The target, a cyclophilin TM1367-like domain-containing protein: MGTLVLIFESVGEVEVELSGKNPKTVEAIIRATPFESRVNLWGDEIYFRTPVKVPQEVGEEVVELGAVAYWPPGDALCVFFGPTPVSRPGEIRPASPVNVIGRVKGDLERLRKVKQGERVRVEYRP

The starting design, a helical minibinder of 91 residues: NEKERLRKIIEEVKELRWVIDIKRLRIKNVKKMMKKNGADEELKELKEELKKELKKYKEEFRRAVEEFLESGDGDEEDIKEIKELLKEVDQ

Computed backbone of the complex, before any changes:
């Protein structure tokens, strides 16, 4: 199986283990790679626009630590490494339902070094 | 050079426009949460913070648009597109 890789200027390569939950979304993301975008932060969430436009698939209102997901309202890819401003204690909550496509492999703490406005490149490695 | 600088301004205008859309969507979602779960103090504070951020991004957006238009260097298609974005932000 292939791997989705997020390449941040500040921290380098972050590998994503893809899941089977939202296969149409995963396929659309893979088909769009490679692409570049600009990082935005919201609590412990990295998010950035994508060229992908797909509707909600399974959709989850709460995600697990390290989740990588597509947020249909903003055509955005999101990385959750802790709570967002709308999260309740003990949970990680997106602004609205997201299509989870995978999770970050390895240490999440280095994501805290990712900076607002830096470049990110998204690649798929078969 | 001047073409590269203009391209960067256009990219910044478009990025700011997108972030404004994101802020509007988040405010809408927080309002929904307040109706569904009651308007606790944390949600009220978050909504006001988002509104302040939206205002700042709109100001930055307008300044970037002004810089682009004052340059006089944009092609007709870019000018049309950026003026349309400005109309959408001002609504």

The site centers on aromatic residues in the target's strands, including W42, Y47 and W71. Around them lie the charged R38, E45 and R49, the helical P73 and G74, and loop residues such as P85, V86 and A95.

The binder meets this surface mainly through helix 1. Its E12 and E15 make polar contacts at one end, W18, I22, L25 and R26 cover the middle, and N29 and M33 reach the target's loops, as does L46 from helix 2. All structures here are computed, and every verdict on binding comes from assessing those models, with nothing measured. Each trial alters the current lead, the best design so far.

## Trial 1

What happens when helix 1 of the starting design receives W18->H/R26->F?

Prediction: The design ranks far worse and is set aside. W18 lies against the target's Y47, F48, R49 and A76 and hydrogen bonds to its G74 backbone, whereas histidine keeps only R49. F26 trades a hydrogen bond to target Y47 for contact with W71 and A95, and binder E15 loses its bond to target N40. Shrinking the large ring at position 18 is a plausible cause, though the pair cannot be separated here.

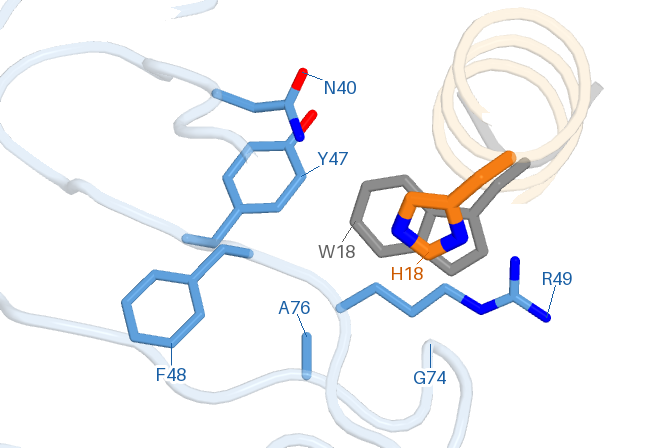
W18->H, with the old side chain in gray, the new one in orange, and target N40, Y47, F48, R49, G74 and A76 in blue. These views use one predicted model apiece and draw its polar contacts as dashes; some don't hold up in repeat predictions, and the text doesn't count them.

## Trial 2

How does the design respond to E11->D/E42->H, in helices 1 and 2?

Prediction: The pair is computed to be favorable and is carried forward. Position 11 makes no lasting contact with the target before or after. Neither does E42, but H42 hydrogen bonds to the backbone of target P85. This new attachment for helix 2 is the likelier explanation, although it is not tested alone.

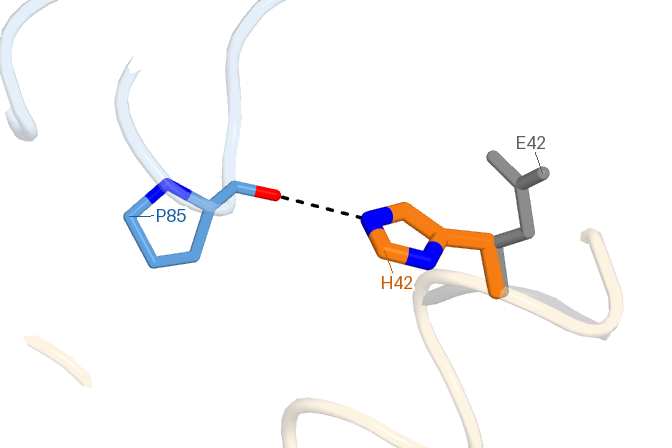
E42->H beside target P85.

## Trial 3

What does L46->V do in helix 2?

Prediction: The modelled interface improves, and V46 joins the current lead. Both side chains rest against target P85, so the visible gains lie elsewhere: binder R26 forms a salt bridge with target E45, and binder L50 meets target W42. The shorter valine may let the helices settle closer to the site.

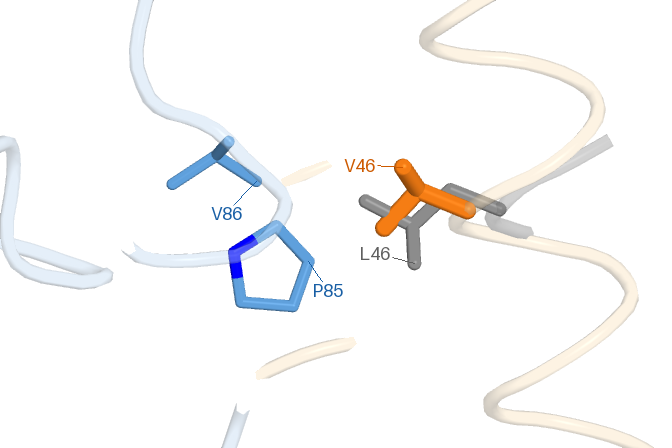
L46->V with target P85 and V86.

## Trial 4

Where does W18->T/Y57->N rank against the current lead?

Prediction: It ranks far worse. Threonine touches and hydrogen bonds to target R49 but gives up the rest of tryptophan's footprint. In helix 2, N57 loses tyrosine's faint contact with target Q116. Binder R26 also gains contact with target W71 and A95 while losing its hydrogen bond to Y47. Suspicion falls mostly on position 18, where more contact disappears.

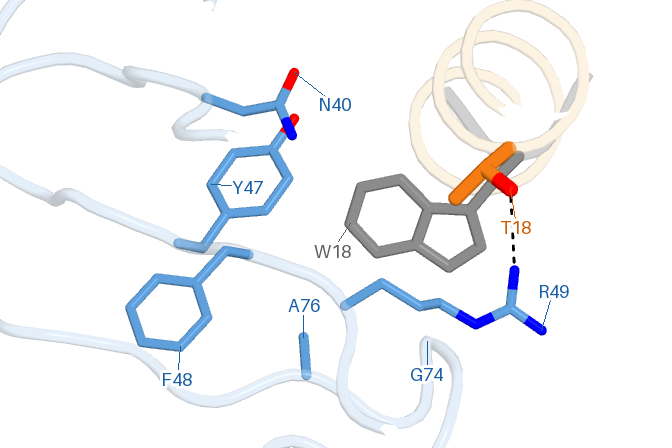
W18->T among target N40, Y47, F48, R49, G74 and A76.

## Trial 5

What follows from W18->E/L25->F, both in helix 1?

Prediction: This is a far poorer predicted binder. In the current lead, W18 covers the patch around target Y47 and R49, and L25 lies against target W71 and P73. The variant cannot be placed reliably on the target, so there are no new contacts to interpret and no way to divide the blame.

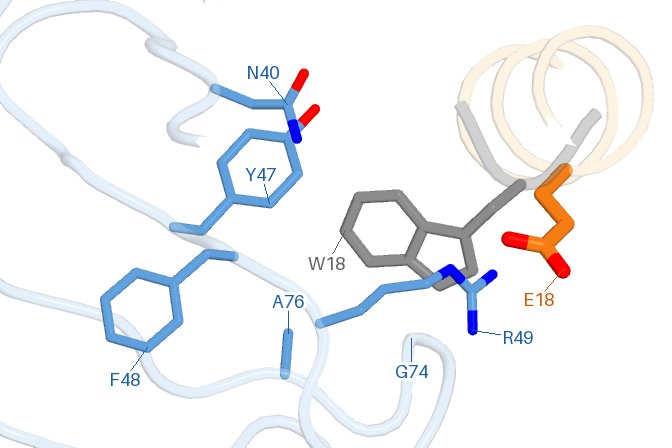
W18->E, shown with target N40, Y47, F48, R49, G74 and A76.

## Trial 6

How does M33->R, late in helix 1, affect the design?

Prediction: It ranks about the same, and M33 stays. Arginine preserves the contact with target V86 and adds a hydrogen bond to the A95 backbone. It also lies against target R93, bringing two positive charges together. The new bond and the repulsion may roughly cancel.

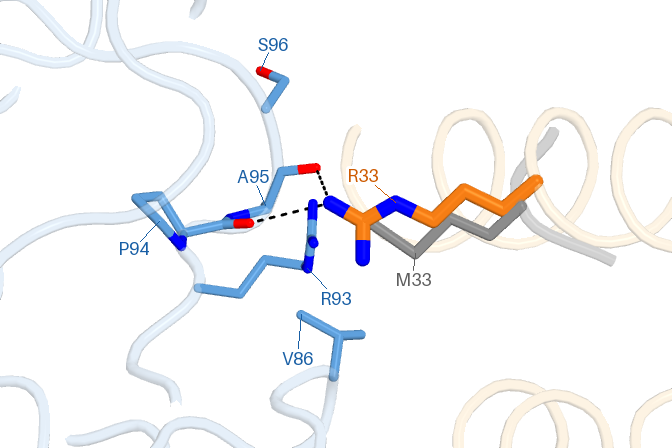
M33->R near target V86, R93, P94, A95 and S96.

## Trial 7

What does W18->E do on its own?

Prediction: The substitution is computed to be unfavorable. Glutamate forms a salt bridge with target R49 in place of tryptophan's broad packing and backbone hydrogen bond. Other contacts rearrange: binder E15 takes over from E12 in pairing with target R38, binder K23 replaces R26 in bonding to target Y47, and binder L25 leaves target P73. With position 18 isolated, it appears that a matching charge cannot make up for the large aromatic surface.

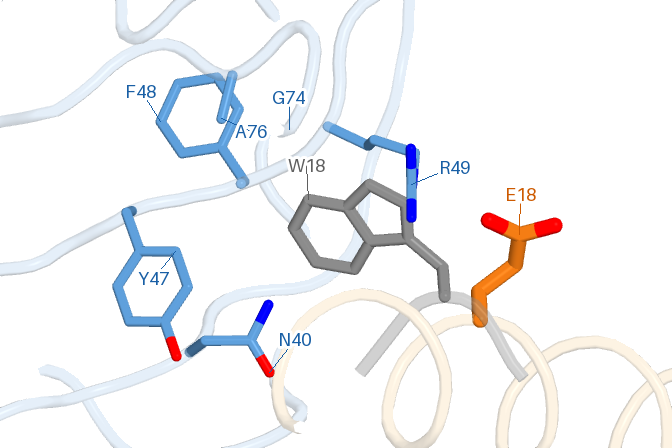
W18->E facing target R49, with N40, Y47, F48, G74 and A76 nearby.

## Trial 8

And how does W18->D fare?

Prediction: The modelled interface deteriorates, so W18 remains. Aspartate, a carbon shorter than glutamate, only grazes target R49 and makes none of tryptophan's other contacts. Binder E15 again replaces E12 at target R38, while binder L25 loses target P73 and binder R26 loses its bond to target Y47. The tryptophan seems to help seat the whole helix.

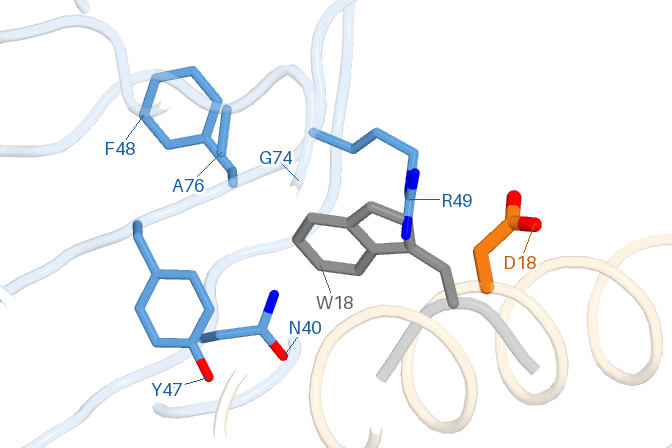
W18->D with target N40, Y47, F48, R49, G74 and A76.

## Trial 9

What is the effect of L43->V in helix 2?

Prediction: It is predicted to be harmful and is dropped. Leucine only brushes target V86, and valine has no consistent contact. So small a difference hardly explains the result. An effect on the binder's own packing is possible, but the contacts do not show one.

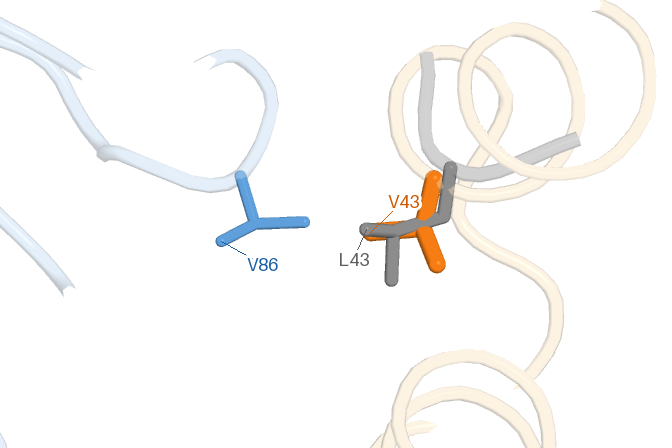
L43->V beside target V86.

## Trial 10

How does K14->T/R26->F, in helix 1, compare with the current lead?

Prediction: The pair is predicted to be harmless, but brings no gain and is not kept. Position 14 skims target R49 either way. F26 gives up arginine's salt bridge to target E45 and hydrogen bond to Y47, yet still lies against W42 and Y47 and adds W71 and A95. Nonpolar contact may compensate for the polar losses, which also points toward W18->H as the main problem in trial 1.

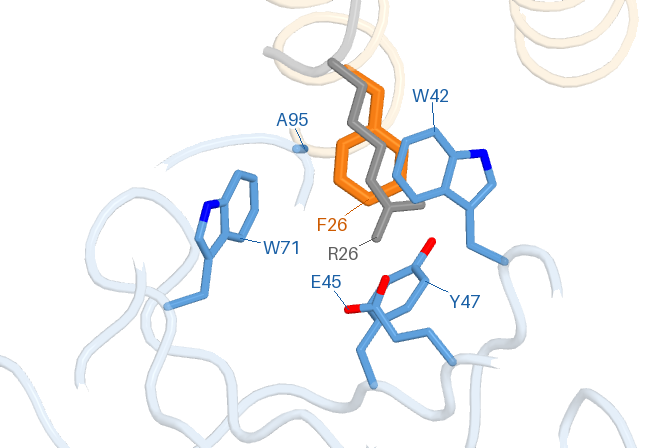
R26->F among target W42, E45, Y47, W71 and A95.

## Trial 11

What comes of R17->K/N29->F in helix 1?

Prediction: The result is a better predicted binder and becomes the current lead. Position 17 has no stable contact in either form. N29 touches target A95 and hydrogen bonds to its backbone, while phenylalanine forgoes that bond and spreads across target W71, P73, A95 and S96. Covering this largely nonpolar patch probably accounts for the gain, though the substitutions arrive together.

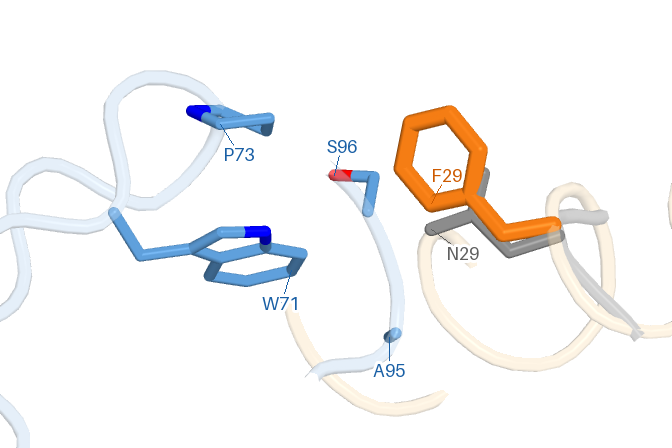
N29->F with target W71, P73, A95 and S96.

## Trial 12

What happens with E84->Q in helix 3?

Prediction: The ranking is essentially unchanged, and E84 stays. Neither glutamate nor its neutral amide counterpart engages the target, so this charge seems to matter little to the modelled interface.

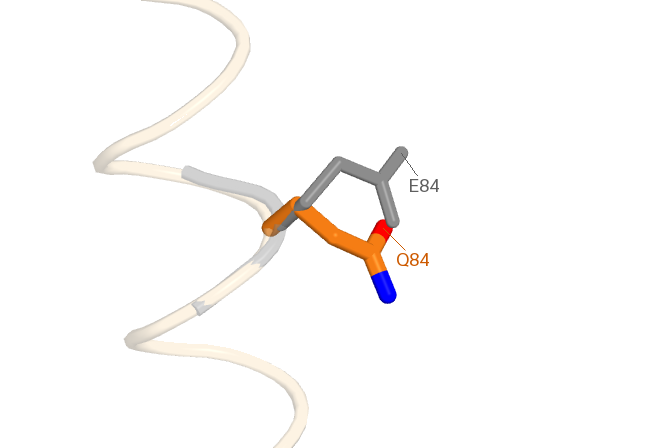
E84->Q, with no target residue near enough to draw.

## Trial 13

How does the design take I9->V, early in helix 1?

Prediction: It is predicted to be harmless, with no benefit, and the current lead stands. Neither side chain holds a contact with the target, and the binder apparently absorbs the loss of a methyl group.

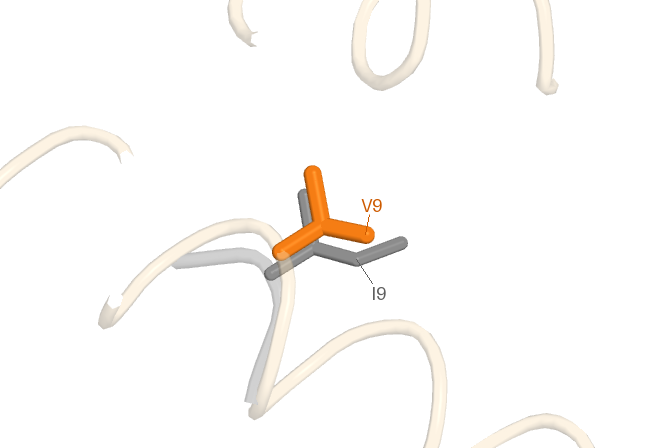
I9->V, with no target residue close enough to appear.

## Trial 14

What does E15->D/L25->E do in helix 1?

Prediction: The modelled interface deteriorates sharply. E15 touches target R38 and hydrogen bonds to N40, while D15 instead forms salt bridges with target R38 and R49, and binder E12 loses its own bridge. E25 keeps leucine's contact with target W71 but not P73. Binder W18 also loses target A76, and binder F29 loses target W71. A charge against nonpolar rings is probably costly because it must shed water, although D15 may share responsibility.

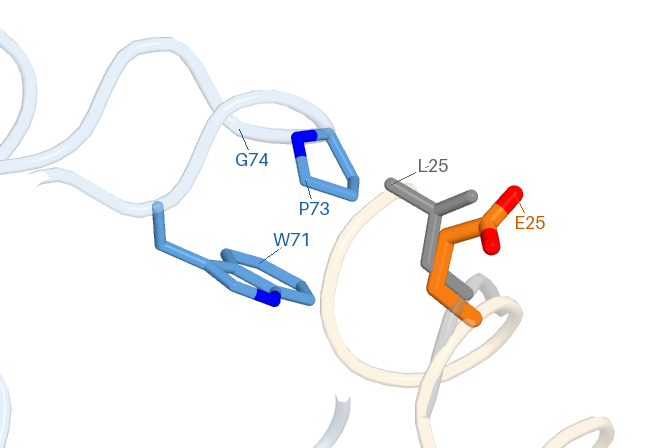
L25->E near target W71, P73 and G74.

## Trial 15

Where does E12->D/I22->M, also in helix 1, leave the design?

Prediction: It ranks about level and is not adopted. D12 preserves the salt bridge to target R38. Methionine touches target Y47 and W71, as isoleucine does, and extends to G74. Binder R26 gains contact with target W71 and A95, but binder E15, W18 and R26 lose their hydrogen bonds to the target. Added packing may balance those losses.

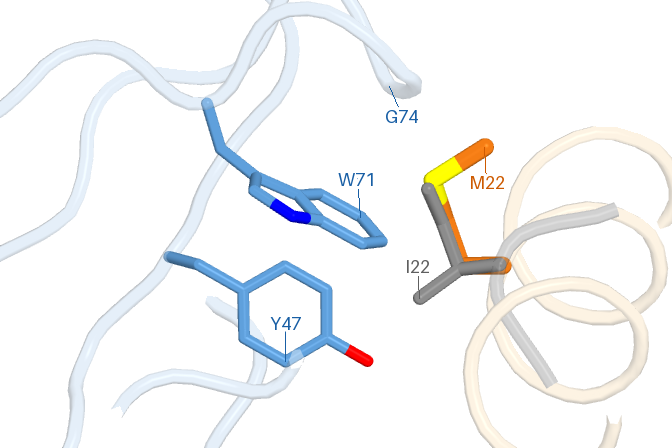
I22->M with target Y47, W71 and G74.

## Trial 16

How does helix 1 respond to V19->Y/F29->Q?

Prediction: The pair is computed to be strongly unfavorable. Where valine only brushes target N40 and Y47, tyrosine lies against N40 and hydrogen bonds to it, while binder E12 and E15 lose their links to target R38 and N40. Q29 retains only target S96 from phenylalanine's patch. Crowding at position 19, lost coverage at position 29, or both could be responsible.

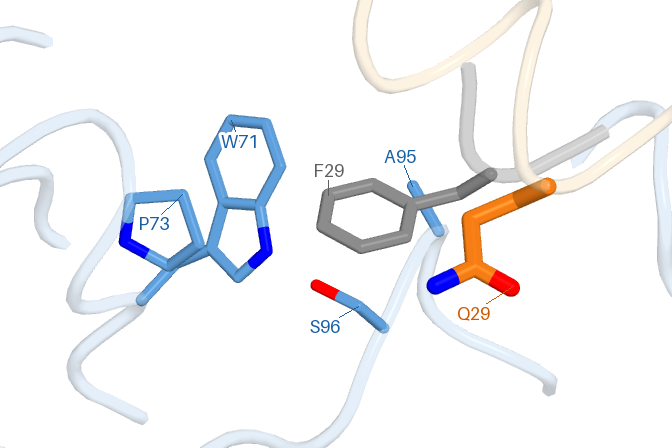
F29->Q with target W71, P73, A95 and S96.

## Trial 17

What is the outcome of I22->M/R26->W, in the middle of the binding face?

Prediction: The design ranks worse. M22 again adds target G74. W26 loses arginine's polar links to target E45 and Y47 and touches W42, Y47, W71 and A95, just as the tolerated F26 does in trial 10. The contacts therefore do not explain the decline. Tryptophan may be too bulky here, at least with methionine one turn away.

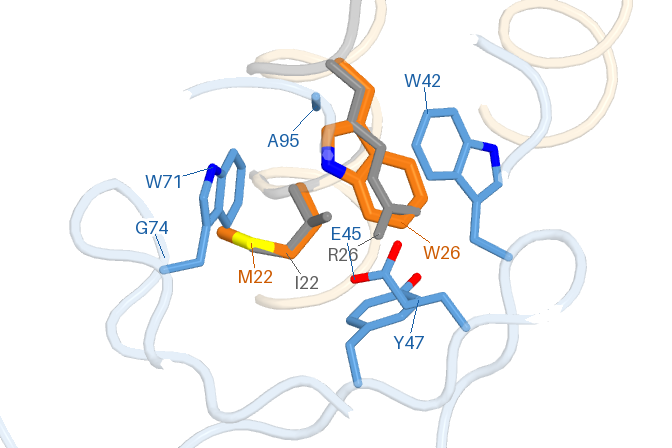
I22->M/R26->W among target W42, E45, Y47, W71, G74 and A95.

## Trial 18

And what of I22->M/F29->L?

Prediction: The modelled interface holds about steady, and the current lead is retained. M22 reaches target G74 as before, while L29 keeps target A95 and S96 but loses W71 and P73. Binder R26 picks up target W71 and A95, and binder L43 settles against target V86, though binder E15 and R26 lose hydrogen bonds. A smaller nonpolar residue may suffice at position 29 when its neighbors compensate.

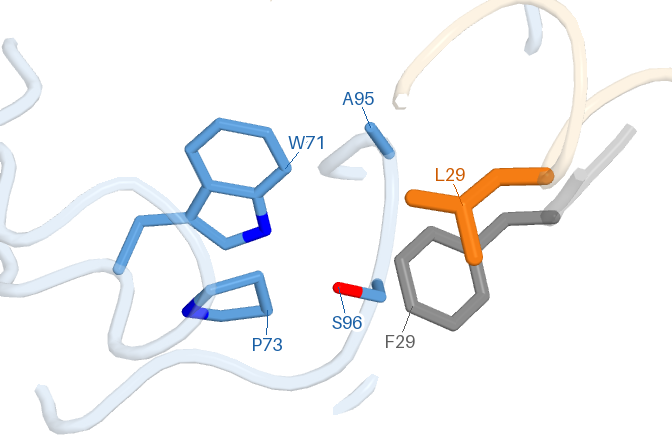
F29->L with target W71, P73, A95 and S96.

## Trial 19

What does E12->V/I22->L bring to helix 1?

Prediction: It gives a poorer predicted binder and is not kept. Valine cannot form glutamate's salt bridge with target R38 and finds no other lasting contact. L22 touches target Y47 and W71 just as isoleucine does. The missing charge pair is the more visible explanation, though leucine's different shape may contribute.

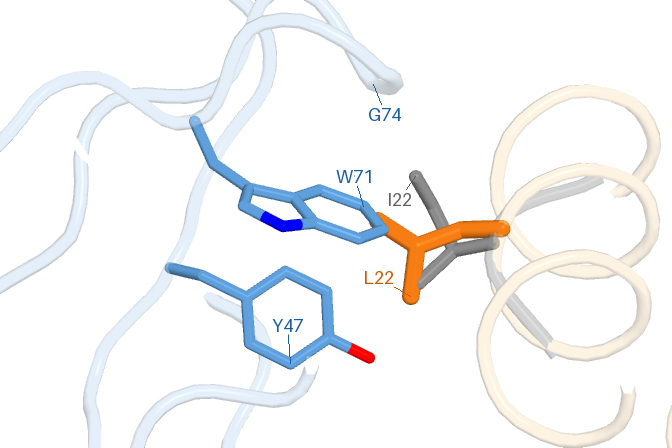
I22->L with target Y47, W71 and G74.

## What this target wants

The best design overall comes from trial 11. It carries E11->D/R17->K/N29->F/E42->H/L46->V, ranks far better than the start, and has a confidently predicted interface.

Its sequence: NEKERLRKIIDEVKELKWVIDIKRLRIKFVKKMMKKNGADEHLKEVKEELKKELKKYKEEFRRAVEEFLESGDGDEEDIKEIKELLKEVDQ

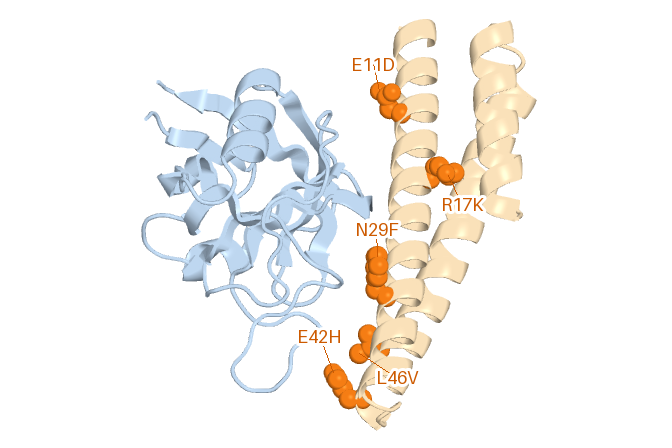
The final complex, with the target in pale blue, the binder in pale orange, and side chains that differ from the start as orange spheres.

The predictions favor a helix that covers the target's aromatic center with nonpolar side chains. The clearest preference is for tryptophan at binder position 18, against target Y47, F48, R49 and A76. Binder I22 and L25 continue that surface over target W71 and P73, and position 29 appears to suit phenylalanine, with leucine tolerated alongside M22. Position 26 accepts arginine, which pairs with target E45, or apparently phenylalanine.

At the edges, the models favor an acidic residue at binder position 12 for target R38, and E15 for target N40. Binder M33 covers target V86, with arginine an even trade. In helix 2 they favor H42 and V46 beside target P85, with L50 against target W42 and leucine retained at position 43.

The predictions argue against smaller polar or acidic replacements for W18, and against valine at position 43. Less certainly, since the evidence comes from paired substitutions, they also disfavor an acid at position 25, tyrosine at 19 with glutamine at 29, tryptophan at 26, and removal of the charge at 12. Across these models, a new hydrogen bond or salt bridge does not repay the loss of broad nonpolar contact at the center of the site.